# Varying a helical minibinder against IscR

A phenylalanine presents its ring from a helix of IscR, a bacterial HTH-type transcriptional regulator, amid serines, histidines and lysines. A 74-residue minibinder is modelled against this patch. All structures and outcomes here are predictions from a structural model, plausible but unverified by experiment.

Target sequence: MILSKSCDHAIRATLYVAMHPDRGYVPIREIAAGLGISFHFLTKILQVLTQKNIMTSFKGPNGGIALARPAEEIALKEIVLAIDGEGLFRGCMVGLDHCDDDHPCPLHEQWSALRGDLDELFSRTSVAHLAGRARAEGLRLTDLLPGELTKQNAGPDSSRR

Starting binder: SELREVTEKFKNGVISREEYKKELEKLKEKYKDDKRVYDLIEEMYYAVKLMSDDPKEFEKERKLMMDEFLKRIQ

Predicted starting complex, target first:
């Protein structure tokens, strides 16, 4: 997996909020239930995104989470940096410290080109563009087919997925 | 189950965060052909990795998250 599970959840939660622009603050338990992920784990992820000015939160019975900035101003790269750091965009394929043009590993040239493409893709891709495509084209935020989310949320135990 | 046992040990402070992460990696390999359990173990692993380094916050986060995960273990 290129992205950590934390980062995967962060991106999916951010897109979930962005797909509901008319709602103001979205309850965190709703996001966790809709995406089938642990509420407390999601809450910790959202705390990190709030610290990085990607999300903003409101406490209380009518509280929840919202985007801190317009969705079109939030690049996908920002979420990855907040959760996973720079490793995807600057790390060595074989794990060497300080791998650069002056101290190359055996894969440096090929990996540098791929990292450049990833950096460009993640920098150009806004949360707004992804959320808009997900709504308009029915692109997936979950492994479930449309209409099967209820089955997985009601799964073999009483807890939320 | 093994997953429940090791998770209760971590919840109760019997094993450290680093020891628990290592046990989860072993169990993830054991259950690689069971998508539901494999995905649950991955979620548990990254939740533990993200826990606070502050001892007081870590203790609260450990109890809350592990209680939730124990409900999802069969």
């Amino acid at each position: 997996m290129i992205l950590s599970k934390s980062c995967d959840h962060a991106i999916r939660a951010t897109l979930y909020v962005a797909m509901h622009p008319d709602r103001g603050y979205v309850p965190i338990r709703e996001i966790a239930a809709g995406l089938g992920i642990s509420f407390h784990f999601l809450t910790k992820i959202l705390q990190v995104l709030t610290q990085k000015n990607i999300m903003t939160s409101f406490k209380g019975p009518n509280g929840g989470i919202a985007l801190a900035r317009p969705a079109e101003e939030i690049a996908l790269k920002e979420i990855v940096l907040a959760i996973d750091g720079e490793g995807l965009f600057r790390g060595c394929m074989v794990g060497l410290d300080h791998c650069d043009d002056d101290h190359p590993c055996p894969l440096h040239e090929q990996w540098s080109a791929l990292r450049g493409d990833l950096d460009e893709l993640f920098s150009r891709t806004s949360v707004a563009h992804l959320a808009g495509r997900a709504r308009a084209e029915g692109l997936r935020l979950t492994d479930l087919l449309p209409g099967e989310l209820t089955k997985q949320n009601a799964g073999p135990d009483s807890s939320r997925r | 189950s093994e997953l429940r046992e090791v998770t209760e040990k971590f919840k109760n402070g019997v094993i450290s965060r680093e020891e628990y992460k290592k046990e989860l990696e072993k169990l993830k390999e054991k259950y690689k052909d069971d998508k539901r359990v494999y995905d649950l173990i991955e979620e548990m692993y990254y939740a533990v990795k993200l826990m606070s380094d502050d001892p007081k916050e870590f203790e609260k986060e450990r109890k809350l998250m592990m209680d939730e995960f124990l409900k999802r273990i069969q």

The binder's helix 3 lies across that phenylalanine, F41, and reaches target K5, while helix 4 runs past target S38, F39, H40 and K44. Each variant is made from the best design so far, called the parent, and compared with it.

## L50Q and E68S

Binder L50, in helix 3, rests against target F41, K44 and I45. Binder E68, in helix 4, hydrogen-bonds to target S38 and the backbone of F39 and H40. Basically, L50Q with E68S pushes predicted binding sharply downward. The variant has no reliable placement, and the parent stays. Glutamine may be too polar for the patch and serine too short to reach the backbone, but their effects cannot be separated.

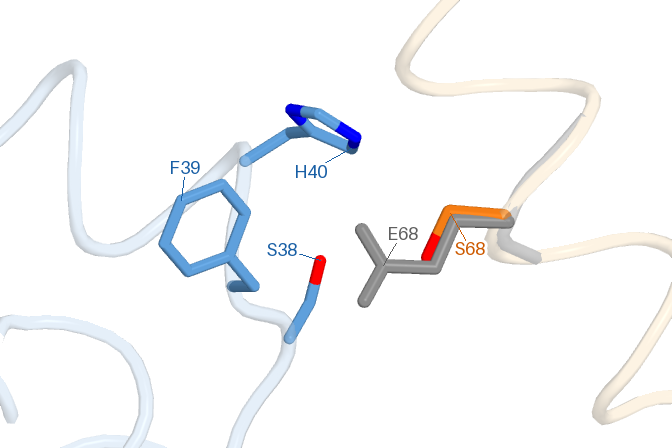
E68S laid onto the parent's pose, with the old side chain gray, the new one orange and target S38, F39 and H40 blue. Here and below, any dashes link polar atoms that lie close in one sampled model; the text counts only contacts that most of the models share.

## E43T, L50Y, S52W and K71T

Binder E43, in helix 3, hydrogen-bonds to the target's S38 backbone and, like L50, touches F41. In the binder, loop residue S52 grazes target K44, and helix 4's K71 has no lasting partner. For this variant, the interface is predicted to bind far worse, so the parent stands. No dependable complex emerges. Lost reach at 43 or added bulk at 50 and 52 could contribute.

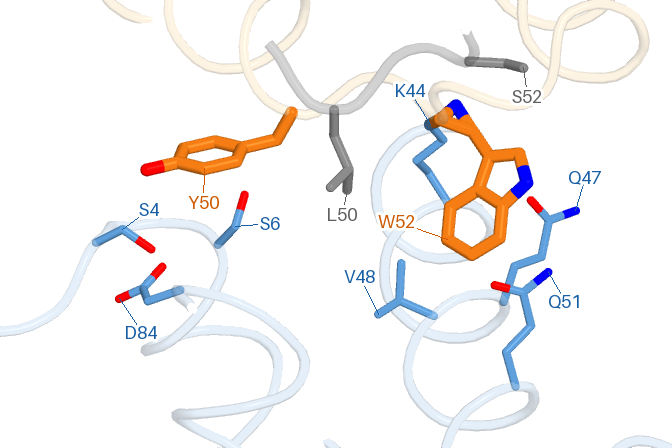
L50Y and S52W among target residues including S6, K44 and V48.

## L64Q and K71Q

Both changes put glutamine in binder helix 4, where L64 leans on target H40 and K71 is free. Per the model, the pair probably does not alter affinity appreciably, and neither is kept. Q64 still meets H40, suggesting that leucine is not essential there. Binder E68 trades packing against H40 for a hydrogen bond, and binder Y46 loses touch with target F41.

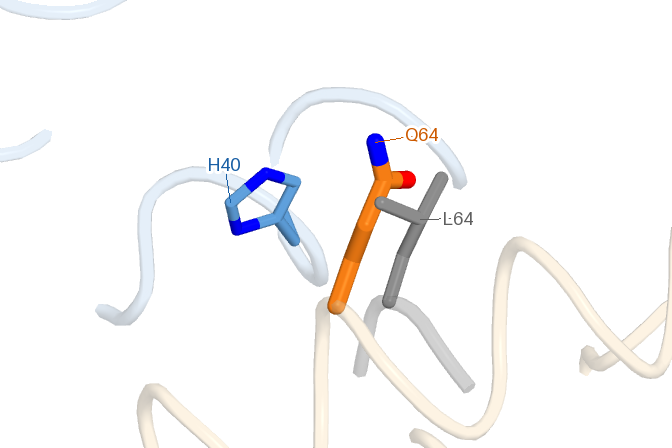
L64Q beside target H40.

## E43K and L50A

This variant reverses the charge of binder E43 and trims L50, both of which touch target F41. Basically, the changes push computed binding far downward and are dropped. The model cannot place the binder with confidence. Lysine may be repelled by target K5, and alanine may leave F41 and I45 uncovered.

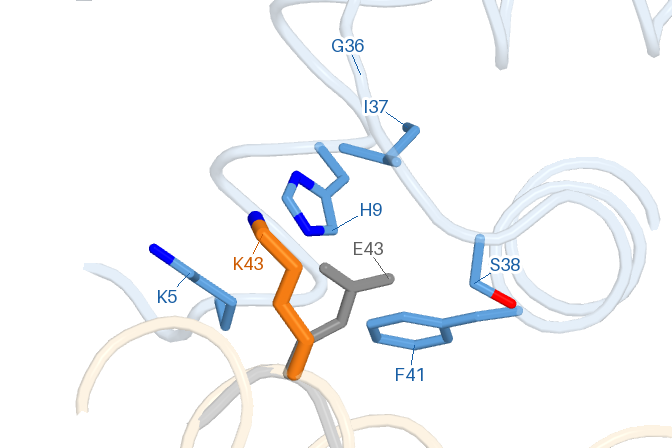
E43K overlaid on the parent's pose, near target K5, H9, S38 and F41.

## L50P and E68R

Proline replaces the binder leucine on target F41, K44 and I45, and arginine replaces the glutamate at the F39 and H40 backbone. For this variant, the modelled interface binds much worse, and the parent remains. No convincing arrangement is found. Proline may distort helix 3, while arginine's side chain cannot accept hydrogen bonds from backbone amides.

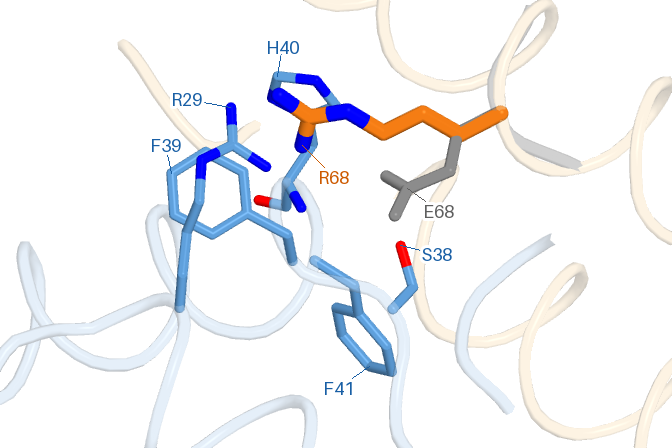
E68R superimposed on the parent's pose, with target R29 and S38 through F41.

## L50I and E68R

Arginine again replaces binder E68 at target S38 through H40, while L50, on the F41 patch, becomes its isomer isoleucine. Per the model, this probably lowers affinity greatly, so neither change carries forward. The binding geometry is unresolved. With position 50 still hydrophobic, suspicion falls on arginine, although isoleucine's branching near the backbone could also matter.

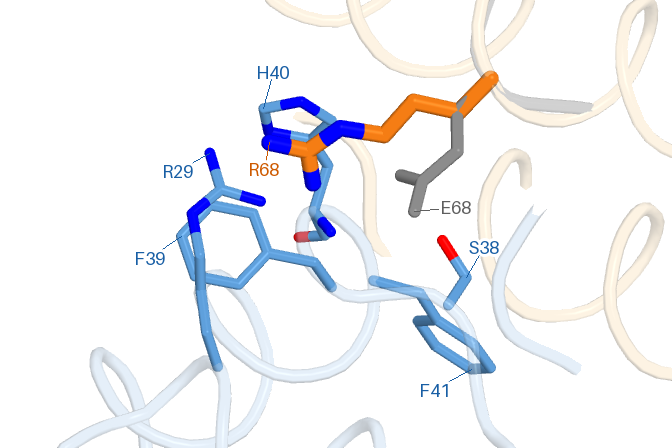
E68R set onto the parent's pose, facing target R29, S38, F39 and H40.

## E61K and E68S

Along binder helix 4, E61 forms a salt bridge with target K44, and E68 holds the target's F39 and H40 backbone. Basically, E61K with E68S sends expected binding steeply downward. The variant does not dock reliably and is set aside. A lysine facing K44 likely turns attraction into repulsion, and serine may forfeit the backbone bonds.

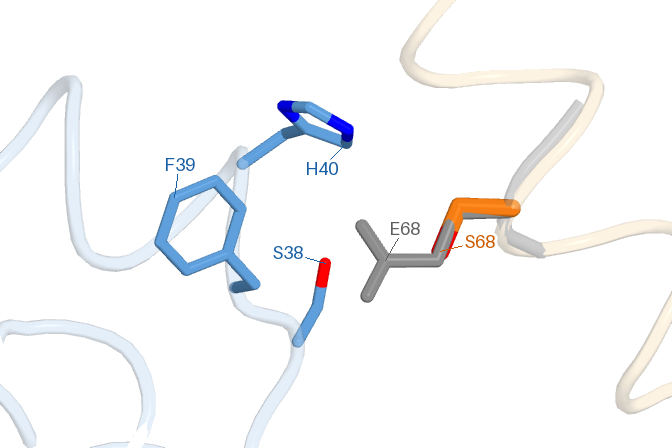
E68S placed on the parent's pose, next to target S38, F39 and H40.

## E43Q and F69Y

Binder E43 bonds to the backbone of target S38, and binder F69, in helix 4, sits against the same serine. For the E43Q and F69Y variant, the interface is expected to bind far worse, leaving the parent in place. Its position on the target is uncertain. Either the lost charge or an added hydroxyl crowding S38 could be responsible.

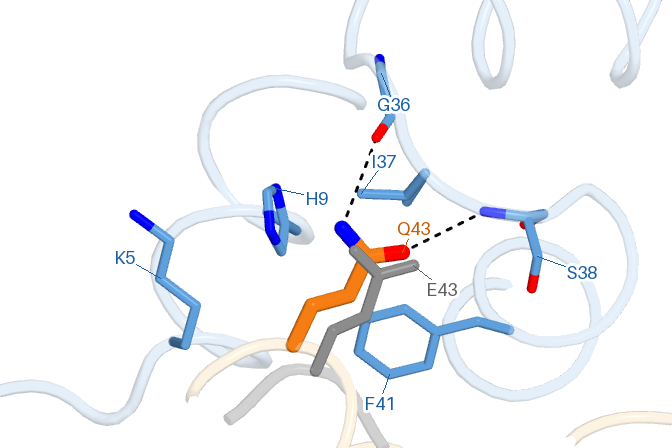
E43Q with target K5, H9, I37, S38 and F41.

## E43Q and R72Y

The same change to binder E43, at target S38 and F41, now accompanies tyrosine at R72, a helix 4 residue that only brushes S38. Per the model, this probably leaves affinity about where it was, and the parent is retained. Q43 keeps the backbone bond and touches target I37 and F41, while Y72 finds no regular partner. Since glutamine is tolerated here, F69Y looks the likelier cause of the previous loss.

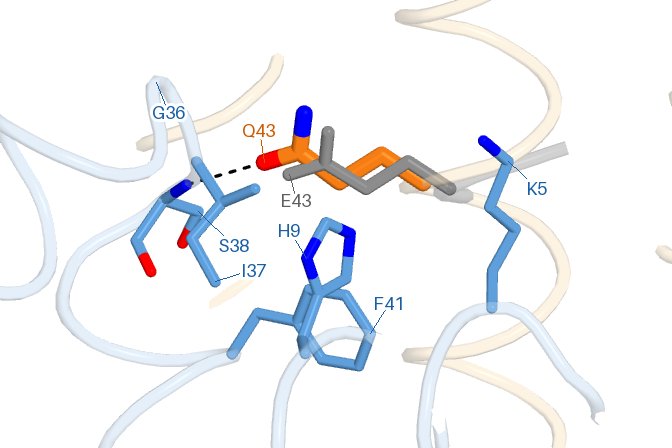
E43Q alongside target G36, I37, S38 and F41.

## L50P and R72P

Prolines replace binder L50, on the target's F41 patch, and R72, at the edge of target S38. Basically, they drive predicted binding far downward and are discarded. No trustworthy complex forms. Proline lacks the amide hydrogen that helices rely on, so either contact helix may be disturbed.

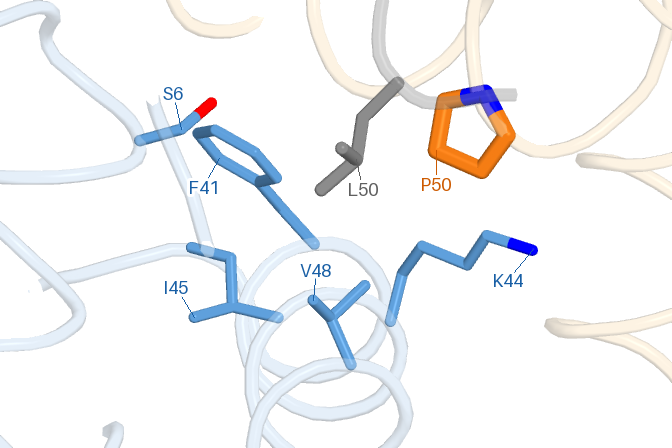
L50P laid over the parent's pose, with target F41, K44, I45 and V48.

## K35E and E61Q

Binder K35, in helix 3, pairs with target D143, and binder E61 with target K44. For the K35E and E61Q variant, the computed interface binds worse, and the parent stays. The placement is too uncertain to read contacts from. Both salt bridges are presumably lost, with E35 also bringing like charge toward D143.

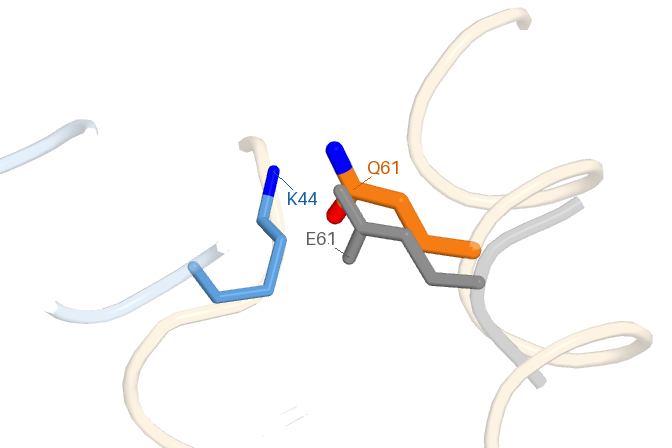
E61Q opposite target K44.

## A47Q, L64V, E68H and K71L

In the parent, helix 3's A47 lies against target F41, L64 and E68 meet target H40, and K71 makes no consistent contact. Per the model, these changes probably lower affinity severely, and none is adopted. The binder has no well-defined bound position. Glutamine may crowd F41 and histidine may be a poor substitute for a carboxylate, but no change is isolated.

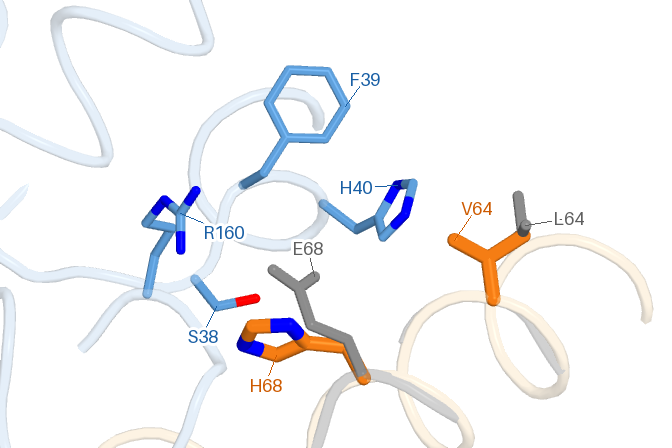
E68H and L64V overlaid on the parent's pose, with target S38, F39, H40 and R160.

## E43D and Y46E

In binder helix 3, E43 contacts the target's S38 backbone and F41, while Y46 covers target S4, K5 and F41. Basically, E43D with Y46E pushes predicted binding upward, and this variant becomes the parent. D43 gives up the S38 bond for a salt bridge with target K5 and a hydrogen bond to H9. E46 hydrogen-bonds to target S6, and both acids still touch F41. Carboxylates seem to suit this polar, positively charged corner, though the credit belongs to the pair.

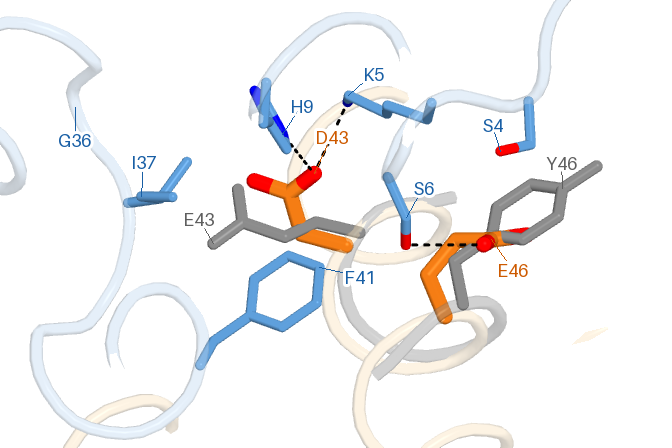
E43D and Y46E with target S4, K5, S6, H9 and F41.

## D43Q and E61D

Binder D43 engages target K5, H9 and F41, and binder E61 bridges to target K44. For the D43Q and E61D variant, the interface is predicted to bind worse, so the parent holds. Q43 turns to target I37 and the S38 backbone, keeping F41 but leaving K5 and H9, although binder E42 now presses against K5. D61 preserves its bridge, so losing the aspartate at 43 is the likelier cost.

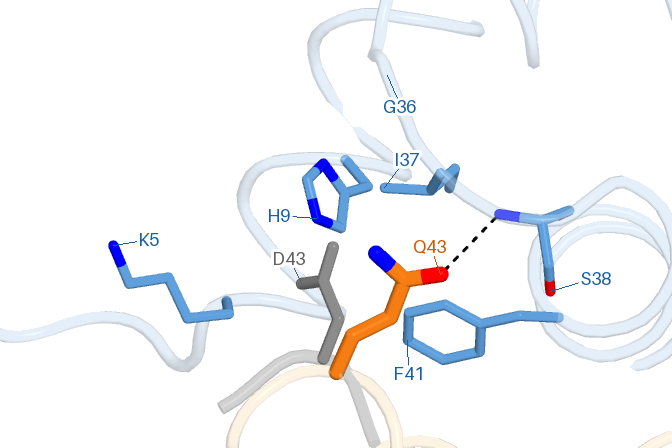
D43Q amid target K5, H9, I37, S38 and F41.

## E18K and K71E

These charge reversals fall at binder E18, in helix 2, and K71, in helix 4, neither in sustained contact with the target. Per the model, they probably boost affinity, and both enter the new parent. The new side chains also stay clear of the target, so contacts do not explain the gain. Longer-range electrostatics or helix stability might.

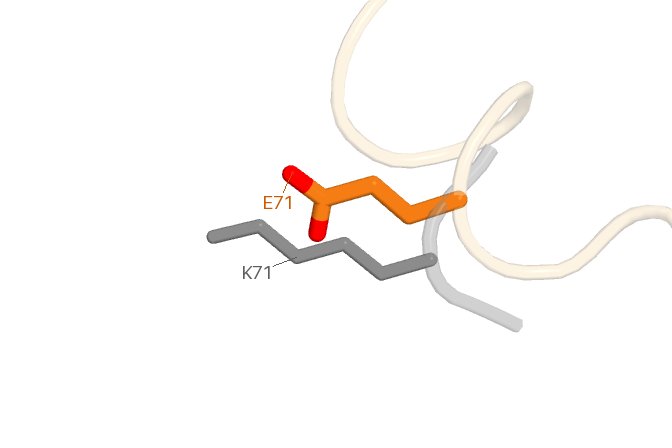
K71E, with no target residue near enough to draw.

## E46D and E61D

Both changes shorten a binder acid: E46 lies against target K5, S6 and F41, hydrogen-bonding to S6, and E61 pairs with target K44. Basically, predicted binding goes nowhere, and the parent is unchanged. D46 bonds to the K5 and S6 backbone, while D61 keeps its bridge. Binder E42 and L50 gain packing against target K5 and F41, respectively. Either acid length appears workable at both positions.

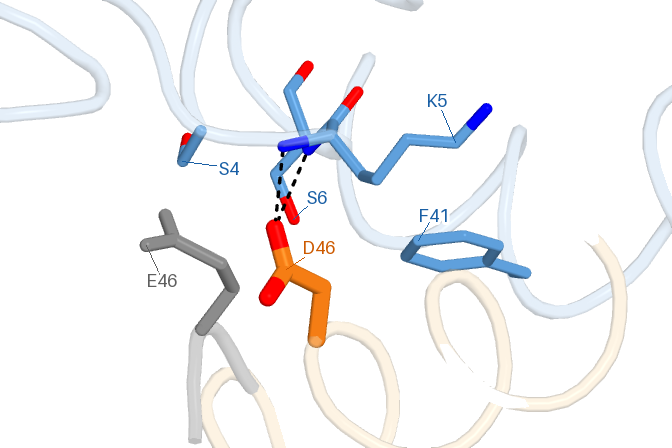
E46D near target S4, K5, S6 and F41.

## K26E, K49P, L50Y and E61D

In this parent, helix 2's K26 has no stable target contact, and helix 3's K49 skims target S4. Binder L50 now only grazes target S6, F41, K44 and I45, while E61 bridges to K44. For this variant, the modelled interface binds better, and all the changes pass into the parent.

Y50 settles against the residues that leucine grazed, D61 retains the bridge, and E26 and P49 make no persistent contact. Binder E46 exchanges packing against target S6 and F41 for contact with S4 and bonds to the K5 and S6 backbone. The larger ring plausibly fills the patch better, but it is not tested alone. Its earlier appearance in a much weaker prediction may reflect its companion changes or the different parent.

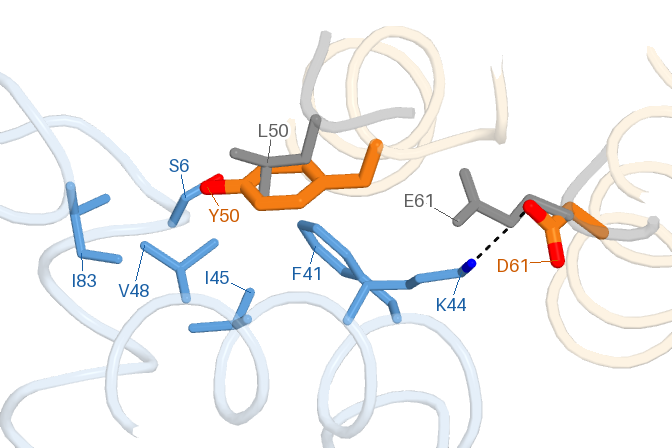
L50Y and E61D with target S6, F41, K44, I45, V48 and I83.

## K35E, D39W, E42Q and E68N

In binder helix 3, K35 bridges to target D143, D39 bridges to target K5, and E42 rests against K5. Binder E68 holds the target's F39 and H40 backbone. Per the model, these changes probably lower affinity greatly, and the parent is kept. No credible bound arrangement remains. Removing the salt bridges and putting a shorter, neutral side chain at 68 likely loosens several parts of the interface together.

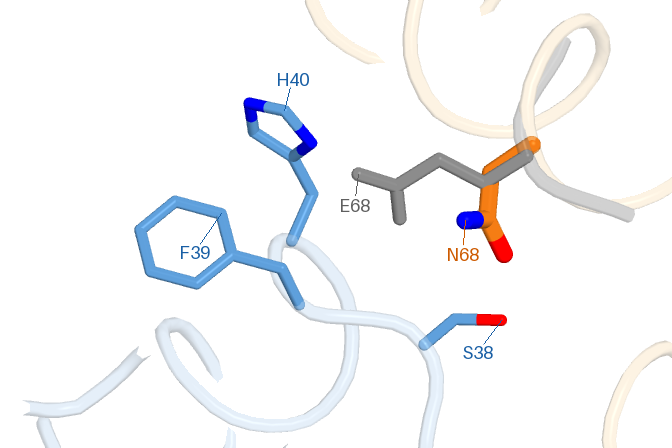
E68N superimposed on the parent's pose, beside target S38, F39 and H40.

## The resulting design

The best design is the last parent, carrying E18K, K26E, E43D, Y46E, K49P, L50Y, E61D and K71E. It is predicted to bind far better than the starting binder, with a confidently modelled interface.

Final binder: SELREVTEKFKNGVISRKEYKKELEELKEKYKDDKRVYDLIEDMYEAVPYMSDDPKEFEKDRKLMMDEFLERIQ

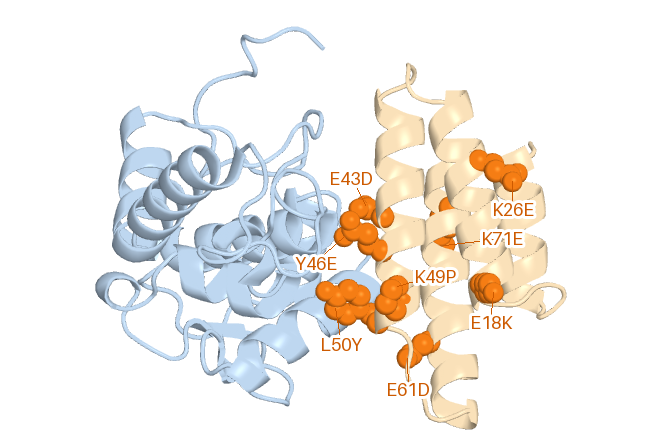
The whole final complex, with the target pale blue, the binder pale orange and side chains that differ from the start as orange spheres.

## What IscR wants from a binder

The predictions favor a hydrophobic center ringed by acids. Binder A47, Y50 and F69 cover target F41, with the tyrosine extending to K44 and I45. Binder L64 and M65 lie against target H40, where glutamine at 64 also seems acceptable.

Around this center, the favored binder has aspartate at 43 for target K5 and H9, either acid at 46 for the target's K5 and S6 backbone, and either acid at 61 for target K44. It keeps D39 and E42 beside target K5, and K35 opposite target D143. Glutamate at 68, bonded to the target's F39 and H40 backbone, looks especially worth preserving: every variant replacing it is predicted to bind far worse, although each carries other changes.

The predictions argue against positive charge at binder 43, 61 or 68, against alanine, glutamine or proline at 50, and tentatively against tyrosine at 69, all inferred from combined changes. Proline depends on context, since it is tolerated at 49. Positions away from the contact surface, such as 18 and 71, can also shift predicted binding.